# Minibinder variants against secondary thiamine-phosphate synthase enzyme

The target is secondary thiamine-phosphate synthase enzyme: MSLFTFELRSSQREELIDVTERVWAAVSRSGVTDGLCCLWVPHTTAAVCVNEAADPSVARDILDYLRQAVPQRGDYRHLEGNSDAHIKSTLVGAAETIPVQAGKLVLGTWQGIFFCEFDGPRTRRLHVKVTAG

Starting binder: SSEKEREREILEFFPNKNEAVLMAFKEFLERYKRFLKEAKKKLKKDPGNKKLQKEVKRYKFRVKVFKKLIKMAKKAIREAKAAQ

Modelled complex:
């Protein structure tokens, strides 16, 4: 099995959820020792990123900036009222690719993997594709 | 959710206790030891900071959780070898 899917529950409209342990579990279950770990967010109002996990204030700073840069209320054409979430999803991106070497995710000292919720609370999915090479 | 709920979620994500899972648990233990050391360093400079106090508690608990998970994985691997 090369594709793993996790369900995640967000509790706020905007939230970064540390998913590093879940992603590492997929790598471990895949049996891949050298290759790529590809993350995919199948939602238009959520995203995934790699950033500092050690200091939770970094995630707060990121959300504060995005909230200021792309306000929830604005002159948007999308009638659902969540254009800011769509824009934030596009700005951050729906995918990450992380090398796997010696059975380990190649993450820097402070790096974690975050699922980014922009239109919660919701139940969301995160796909993890682990491939040799 | 609580740290105990996180422990249970981690156990559900790693259904087999094998060498790859043991390696992952050891990497998380070292990761949370590093985070704890950094949080303690910051707290020493600002001892009344309640956010930093919570961070130290969080990482102490995660270190304890992964020490326990490593023991469980080692036992499971040992028992699997003995049953062959």
């Amino acid at each position: 099995m090369s594709l793993f899917t996790f369900e995640l529950r967000s509790s706020q409209r905007e939230e970064l959820i540390d998913v590093t342990e879940r992603v590492w579990a997929a790598v471990s279950r895949s049996g891949v020792t050298d290759g790529l770990c590809c993350l995919w967010v199948p939602h238009t109002t959520a995203a995934v990123c790699v950033n500092e996990a050690a200091d939770p204030s970094v995630a707060r700073d990121i959300l504060d900036y995005l909230r200021q840069a792309v306000p929830q209320r604005g002159d948007y054409r999308h009638l659902e009222g969540n254009s800011d979430a769509h824009i934030k999803s596009t700005l951050v991106g729906a995918a990450e690719t992380i090398p796997v070497q010696a059975g380990k995710l190649v993450l820097g000292t402070w790096q974690g993997i975050f699922f980014c919720e922009f239109d919660g609370p919701r139940t969301r999915r995160l796909h993890v594709k682990v491939t040799a090479g | 959710s609580s740290e105990k709920e996180r422990e249970r979620e981690i156990l559900e994500f790693f259904p087999n206790k094998n060498e790859a899972v043991l390696m992952a648990f050891k990497e998380f233990l070292e990761r949370y030891k590093r985070f704890l050391k950094e949080a303690k360093k910051k707290l020493k400079k600002d001892p009344g900071n309640k956010k930093l106090q919570k961070e130290v508690k969080r990482y102490k608990f995660r270190v304890k959780v992964f020490k326990k998970l490593i023991k469980m994985a080692k036992k499971a691997i040992r028992e699997a070898k003995a049953a062959q």

All structures and binding effects described here are computed predictions that await experimental testing.

## Contacts around target Trp110 and Glu21

The first candidate carries p.Phe35Lys in binder helix 2, where the phenylalanine rests against target loop residues Ala53, Ala54 and Trp110. The predicted effect is strongly negative. No reliable binding pose emerges, probably because a flexible, charged side chain is a poor substitute for a ring on this nonpolar patch.

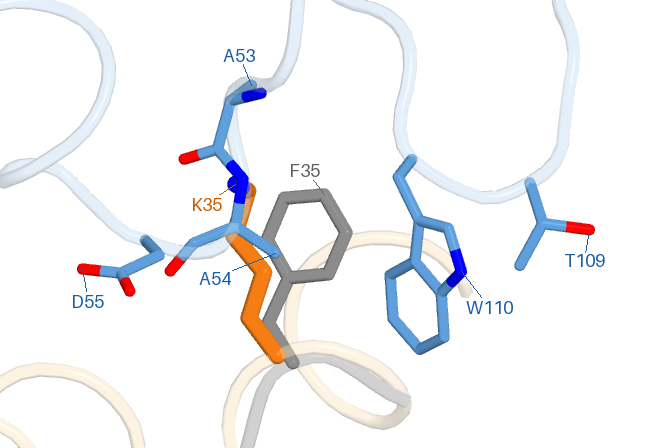
The p.Phe35Lys change is overlaid on the earlier pose, with the old side chain gray, the new one orange, and target residues including Ala53, Ala54 and Trp110 blue. Only one of the repeated predictions is pictured each time, with dashes for its possible hydrogen bonds; the text follows the consensus of the predictions, so the two can differ.

Next, p.Ile10Tyr in helix 1 accompanies p.Ala20Thr and p.Phe28Tyr in helix 2. Binder Ile10 touches target Glu21, Ala20 meets target Ser28, and Phe28 covers target Thr20, Glu21 and Trp24. The combination is computed to be highly unfavorable. The binder cannot be placed with confidence; the larger side chains may crowd the target helix, but their effects cannot be separated.

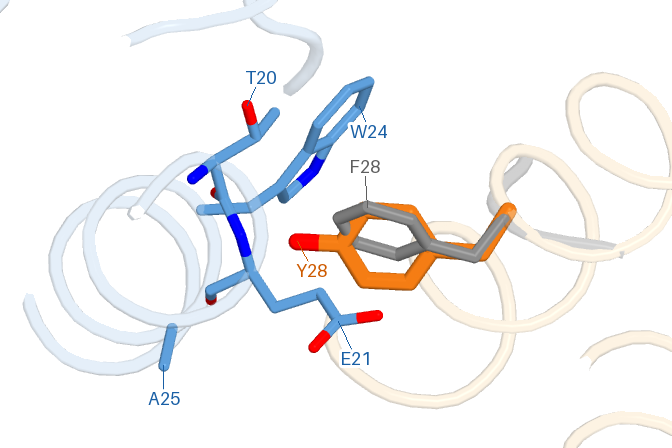
The p.Phe28Tyr change is superimposed on the earlier pose beside target Thr20, Glu21 and Trp24.

In helix 3, p.Phe66Tyr adds a hydroxyl to a ring lying against target Glu21. This is predicted to be advantageous, and the candidate becomes the working design. Binder Tyr66 forms a hydrogen bond with Glu21, plausibly suiting the carboxylate better than a bare ring does, although binder Ile10 loses its contact there.

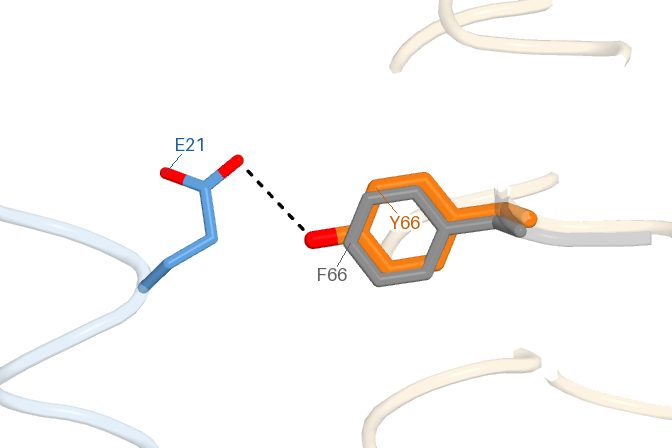
The p.Phe66Tyr change is shown with target Glu21.

The helix 1 change p.Phe13Met replaces a ring that contacts target Glu21 and Arg22. The predicted effect is neutral, leaving the working design as it is. Methionine reaches the same residues, suggesting that this contact does not require an aromatic side chain.

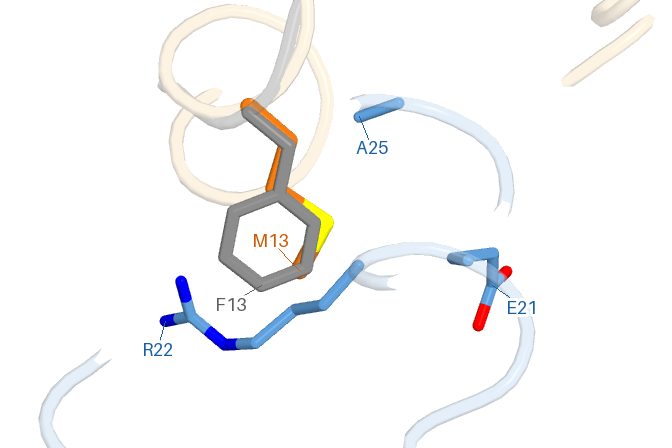
Target Glu21, Arg22 and Ala25 appear beside p.Phe13Met.

With p.Tyr66Ile, a branched aliphatic residue replaces the tyrosine that hydrogen-bonds to target Glu21. The change is predicted to be severely damaging. No dependable complex is obtained. Isoleucine lacks the ring shared by phenylalanine and tyrosine, so reach and shape probably matter here as well as the hydroxyl.

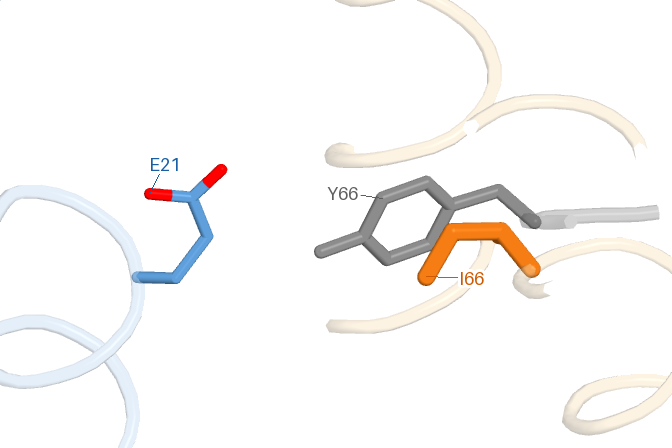
The p.Tyr66Ile change is drawn next to target Glu21.

Another candidate introduces p.Phe28Arg where binder helix 2 meets target Thr20, Glu21 and Trp24. It is computed to be very unfavorable, and its placement on the target is uncertain. Although arginine could in principle pair with Glu21, that attraction seems unable to replace the hydrophobic fit of phenylalanine.

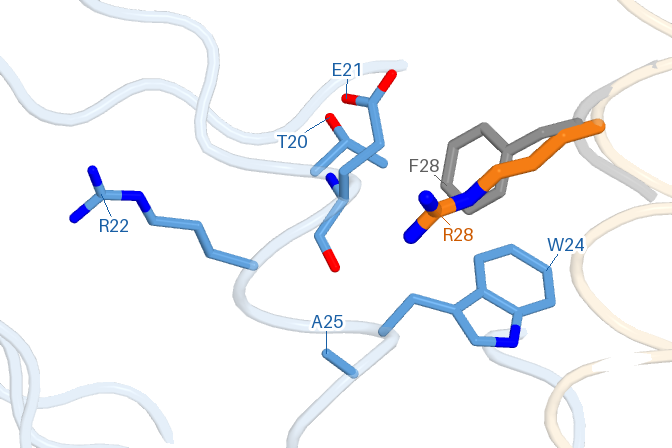
An overlay on the earlier pose shows p.Phe28Arg with target Thr20, Glu21 and Trp24.

In helix 1, p.Arg6Lys alters a residue that forms a salt bridge with target Glu21. The change is predicted to be tolerated but is not carried forward. Lysine only grazes the glutamate, which suggests that this salt bridge contributes little.

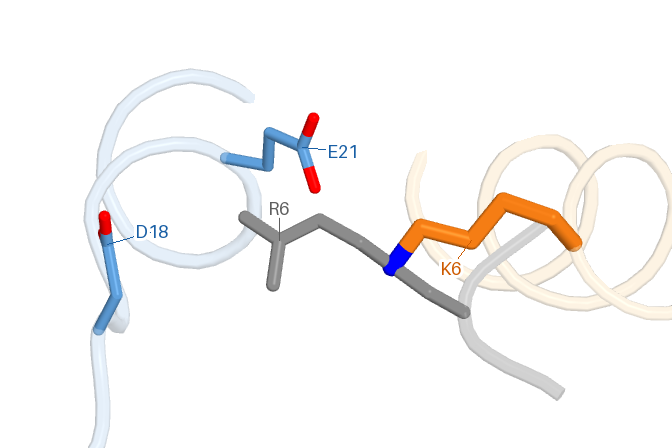
Target Asp18 and Glu21 are shown with p.Arg6Lys.

The change p.Ala20Glu puts an acid on helix 2, where the alanine sits against target Ser28. Its predicted effect is sharply negative. The model gives no trustworthy pose, perhaps because a site suited to a methyl group has little room for a longer side chain that needs hydration.

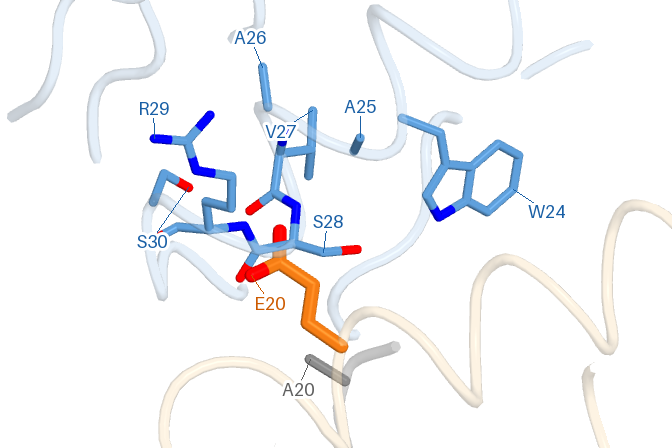
The p.Ala20Glu change is laid over the earlier pose alongside target residues Trp24 through Ser30.

## Contacts with the target's Ala53–Pro56 stretch

One candidate combines p.Phe28Glu, p.Phe35Lys and p.Arg58Lys. Binder Phe28 contacts target Thr20, Glu21 and Trp24; Phe35 contacts target Ala53, Ala54 and Trp110; and Arg58, in helix 3, just brushes target Pro56. The set is predicted to be severely damaging, with no credible binding arrangement. The earlier result for p.Phe35Lys alone could account for this, so the other changes cannot be judged individually.

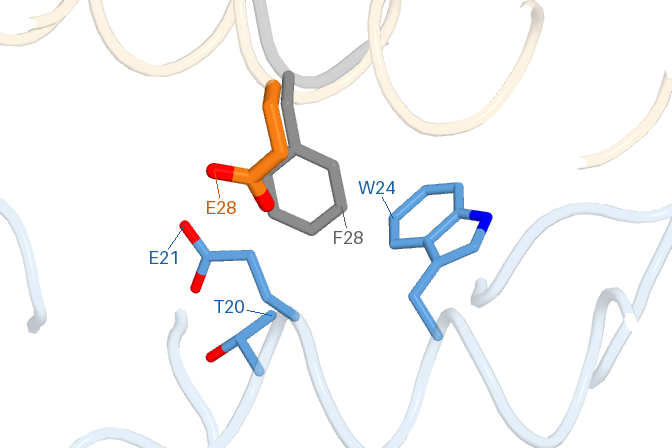
Target Thr20, Glu21 and Trp24 are drawn with p.Phe28Glu, superimposed on the earlier pose.

The next combines p.Phe13Met, p.Glu38Ala and p.Glu55Asn. Binder Phe13 touches target Glu21 and Arg22, Glu38 in helix 2 leans on target Trp110, and Glu55 in helix 3 meets target Pro56 close to target Asp55. The predicted effect is positive, and all three changes enter the working design. The new residues retain the packing contacts, binder Asn55 hydrogen-bonds to the backbone of target Ala54, and binder Tyr59 settles against that alanine. Since p.Phe13Met alone is neutral, the gain probably involves the other changes, possibly through relief of repulsion from target Asp55.

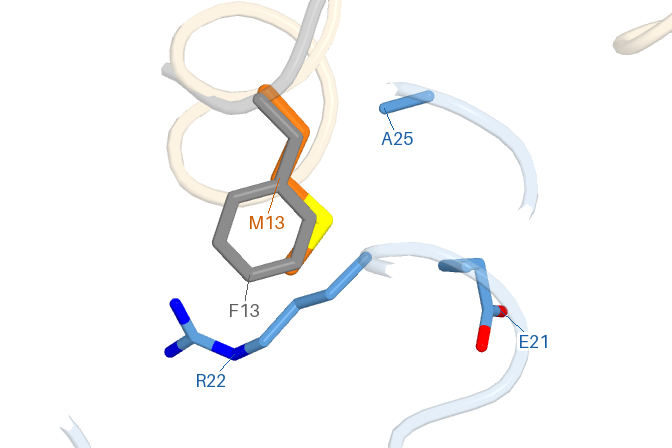
The p.Phe13Met change is shown near target Glu21, Arg22 and Ala25.

In helix 3, p.Tyr59Gln replaces a tyrosine that lies against target Ala54 and hydrogen-bonds to the backbone of target Ala53 and Ala54. This is computed to be favorable and joins the working design. Glutamine makes only glancing contact with Ala54, so local interactions do not explain the gain. Elsewhere, binder Phe14 now reaches target Ser28 and binder Tyr66 adds packing against target Glu21, which may reflect better seating of the whole binder.

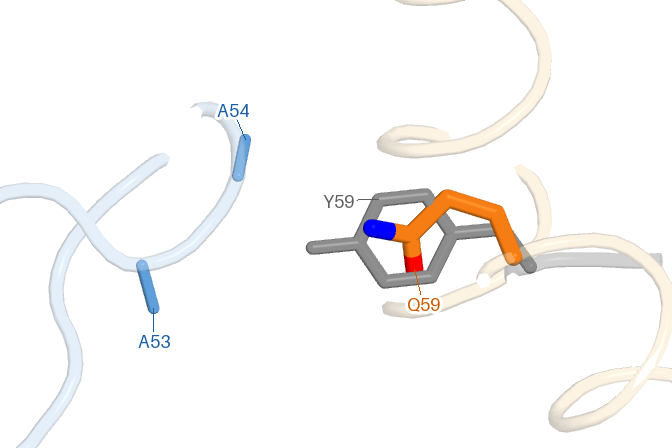
Target Ala53 and Ala54 appear with p.Tyr59Gln.

One helical turn away, p.Asn55Tyr exchanges the asparagine that touches target Pro56 and bonds to the backbone of target Ala54. The predicted effect is negative. Yet tyrosine hydrogen-bonds to the target backbone at Ala53 and Ala54 and lies against Ala54 and Pro56, while binder Arg34 gains packing and a backbone hydrogen bond at target Thr109. These added contacts leave the decline unexplained, though a bulky ring beside this loop may carry a cost.

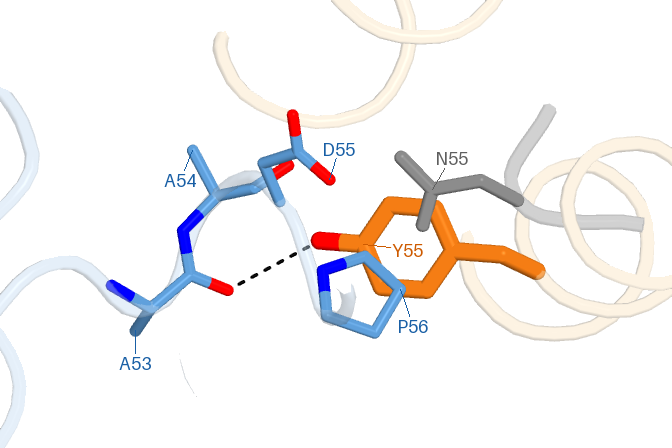
The p.Asn55Tyr change is drawn beside target Ala53, Ala54, Asp55 and Pro56.

## Contacts around target Arg22, Trp24 and Lys104

The helix 2 change p.Glu27Tyr replaces a glutamate that rests against target Trp24 and Lys104 and forms a salt bridge with the lysine. It is predicted to be tolerated, and the working design keeps glutamate. Tyrosine retains only the Trp24 contact, where its aromatic surface may offset the lost ion pair.

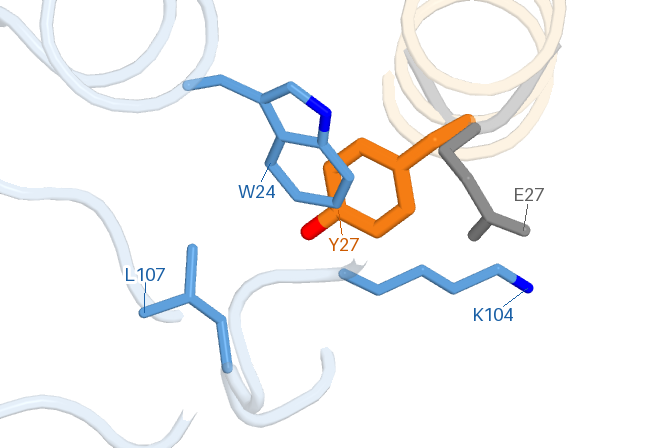
Target Trp24, Lys104 and Leu107 are shown around p.Glu27Tyr.

A further candidate carries p.Met13Asn, p.Ala24Asn and p.Phe35Tyr. Binder Met13 contacts target Glu21 and Arg22, Ala24 in helix 2 faces target Trp24, and Phe35 covers target Ala53, Ala54 and Trp110. Together they are computed to be strongly unfavorable. Binder Asn13 shifts to target Ala25, Asn24 adds hydrogen bonds to target Trp24 and Ser28, and Tyr35 adds one to the backbone of target Thr109, a residue that binder Arg34 now touches. However, binder Phe14 loses target Trp24 and Ser28. The new polar contacts may come at the expense of nonpolar packing, though no single change can be blamed.

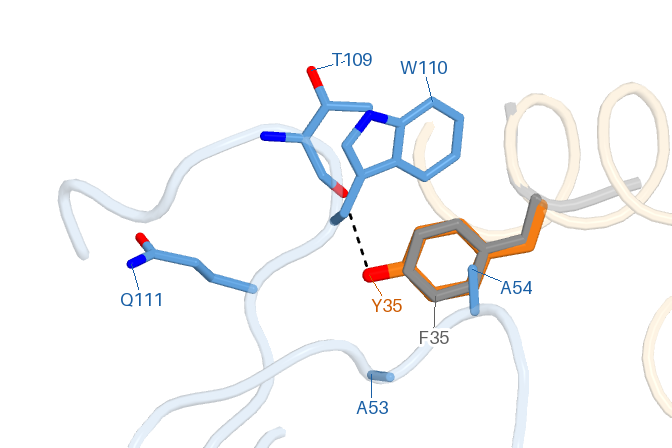
The p.Phe35Tyr change appears with target Ala53, Ala54, Thr109 and Trp110.

With p.Met13Leu, a branched side chain replaces the methionine lying along target Glu21 and Arg22. The computed effect is neutral, and methionine stays. Leucine preserves these contacts, consistent with a site that accepts several hydrophobic shapes.

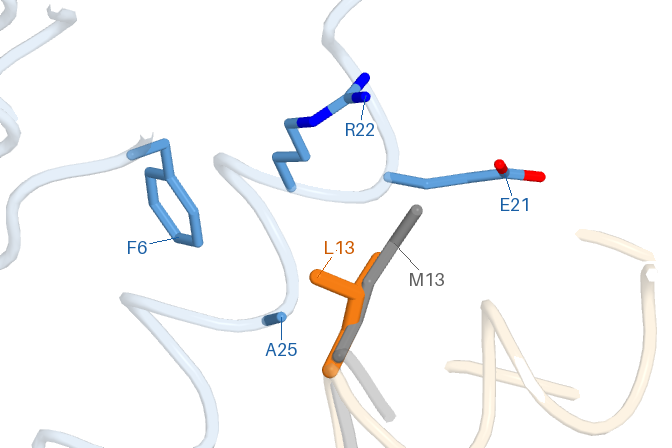
Target Phe6, Glu21, Arg22 and Ala25 are drawn with p.Met13Leu.

At the same position, p.Met13Gln offers an amide to target Glu21 and Arg22 in place of the thioether. This is predicted to be damaging. Glutamine touches Arg22 and hydrogen-bonds to its backbone but loses Glu21. The aliphatic portions of these target residues probably favor a nonpolar partner that is easier to strip of water.

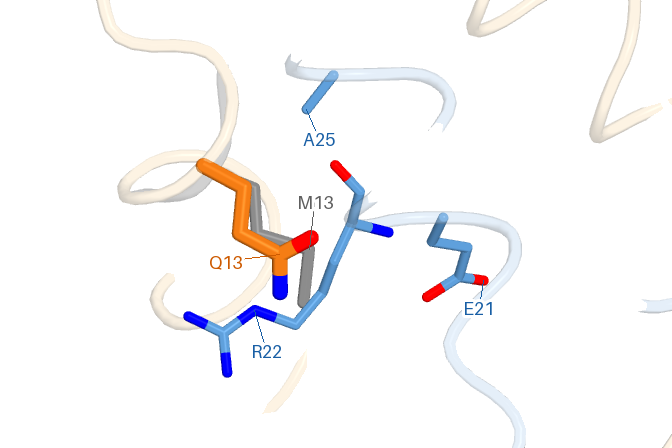
The p.Met13Gln change is shown beside target Glu21, Arg22 and Ala25.

Next, p.Met13Gln is joined by p.Arg6Lys and p.Asn55Leu. Beforehand, binder Met13 touches target Glu21 and Arg22, Arg6 pairs with target Glu21, and Asn55 engages target Pro56 and the Ala54 backbone. The predicted effect is strongly negative. Lysine keeps the salt bridge, but glutamine retains only Arg22 and leucine only Pro56, while binder Arg34 gains a hydrogen bond to the backbone of target Thr109. Losing the asparagine's hydrogen bond may compound the cost of p.Met13Gln, although p.Asn55Leu is not tested alone.

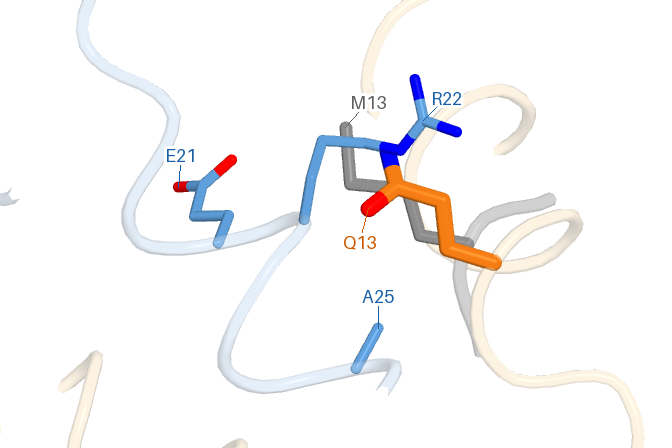
Target Glu21, Arg22 and Ala25 appear with this candidate's p.Met13Gln change.

The change p.Glu27Asp shortens the acid that contacts target Trp24 and pairs with target Lys104. It is computed to be unfavorable. Aspartate keeps those interactions, but binder Met23 loses target Gly103 and Lys104, and binder Ala24 loses target Trp24. Maintaining the salt bridge with a shorter side chain may pull helix 2 out of position.

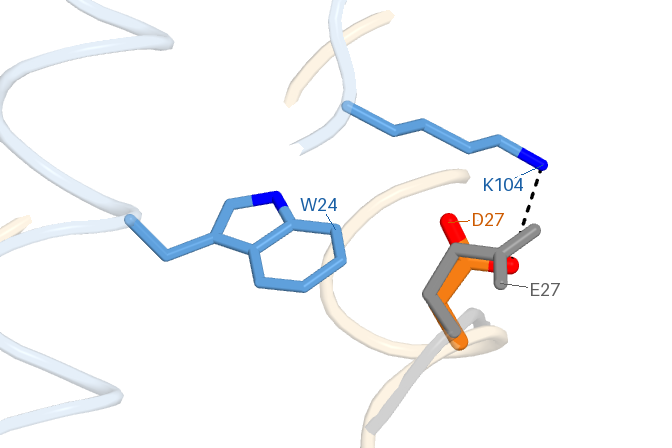
The p.Glu27Asp change is shown with target Trp24 and Lys104.

## The whole interface

The best design overall carries p.Phe13Met, p.Glu38Ala, p.Glu55Asn, p.Tyr59Gln and p.Phe66Tyr. It is computed to be far more favorable than the starting binder, and its interface is modelled with confidence.

Final binder: SSEKEREREILEMFPNKNEAVLMAFKEFLERYKRFLKAAKKKLKKDPGNKKLQKNVKRQKFRVKVYKKLIKMAKKAIREAKAAQ

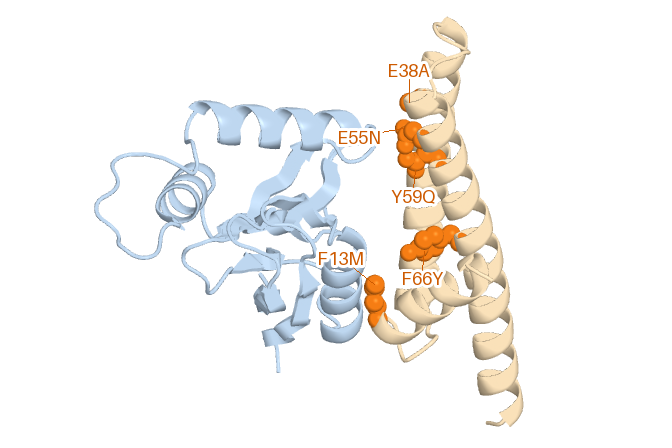
The final complex shows the target in pale blue, the binder in pale orange, and side chains that differ from the start as orange spheres.

The predictions favor a binder anchored by helix 2, with Phe28 against target Thr20, Glu21 and Trp24, and Phe35 against target Ala53, Ala54 and Trp110. Target Glu21 is well served by hydrogen bonds from binder Tyr32 and Tyr66. Binder position 13 prefers a hydrophobic residue, whether phenylalanine, methionine or leucine, and position 27 accepts glutamate or tyrosine. Alanine at binder position 20 and glutamine at 59 are favored, as are alanine at 38 and asparagine at 55, although support for that pair comes partly or wholly from combined changes.

On the binder, the predictions argue against positive charges at 28 or 35, glutamate at 20, isoleucine at 66, glutamine at 13, aspartate at 27, and tyrosine at 55 or 59. Additional hydrogen bonds appear worthwhile only when the main nonpolar contacts remain well seated.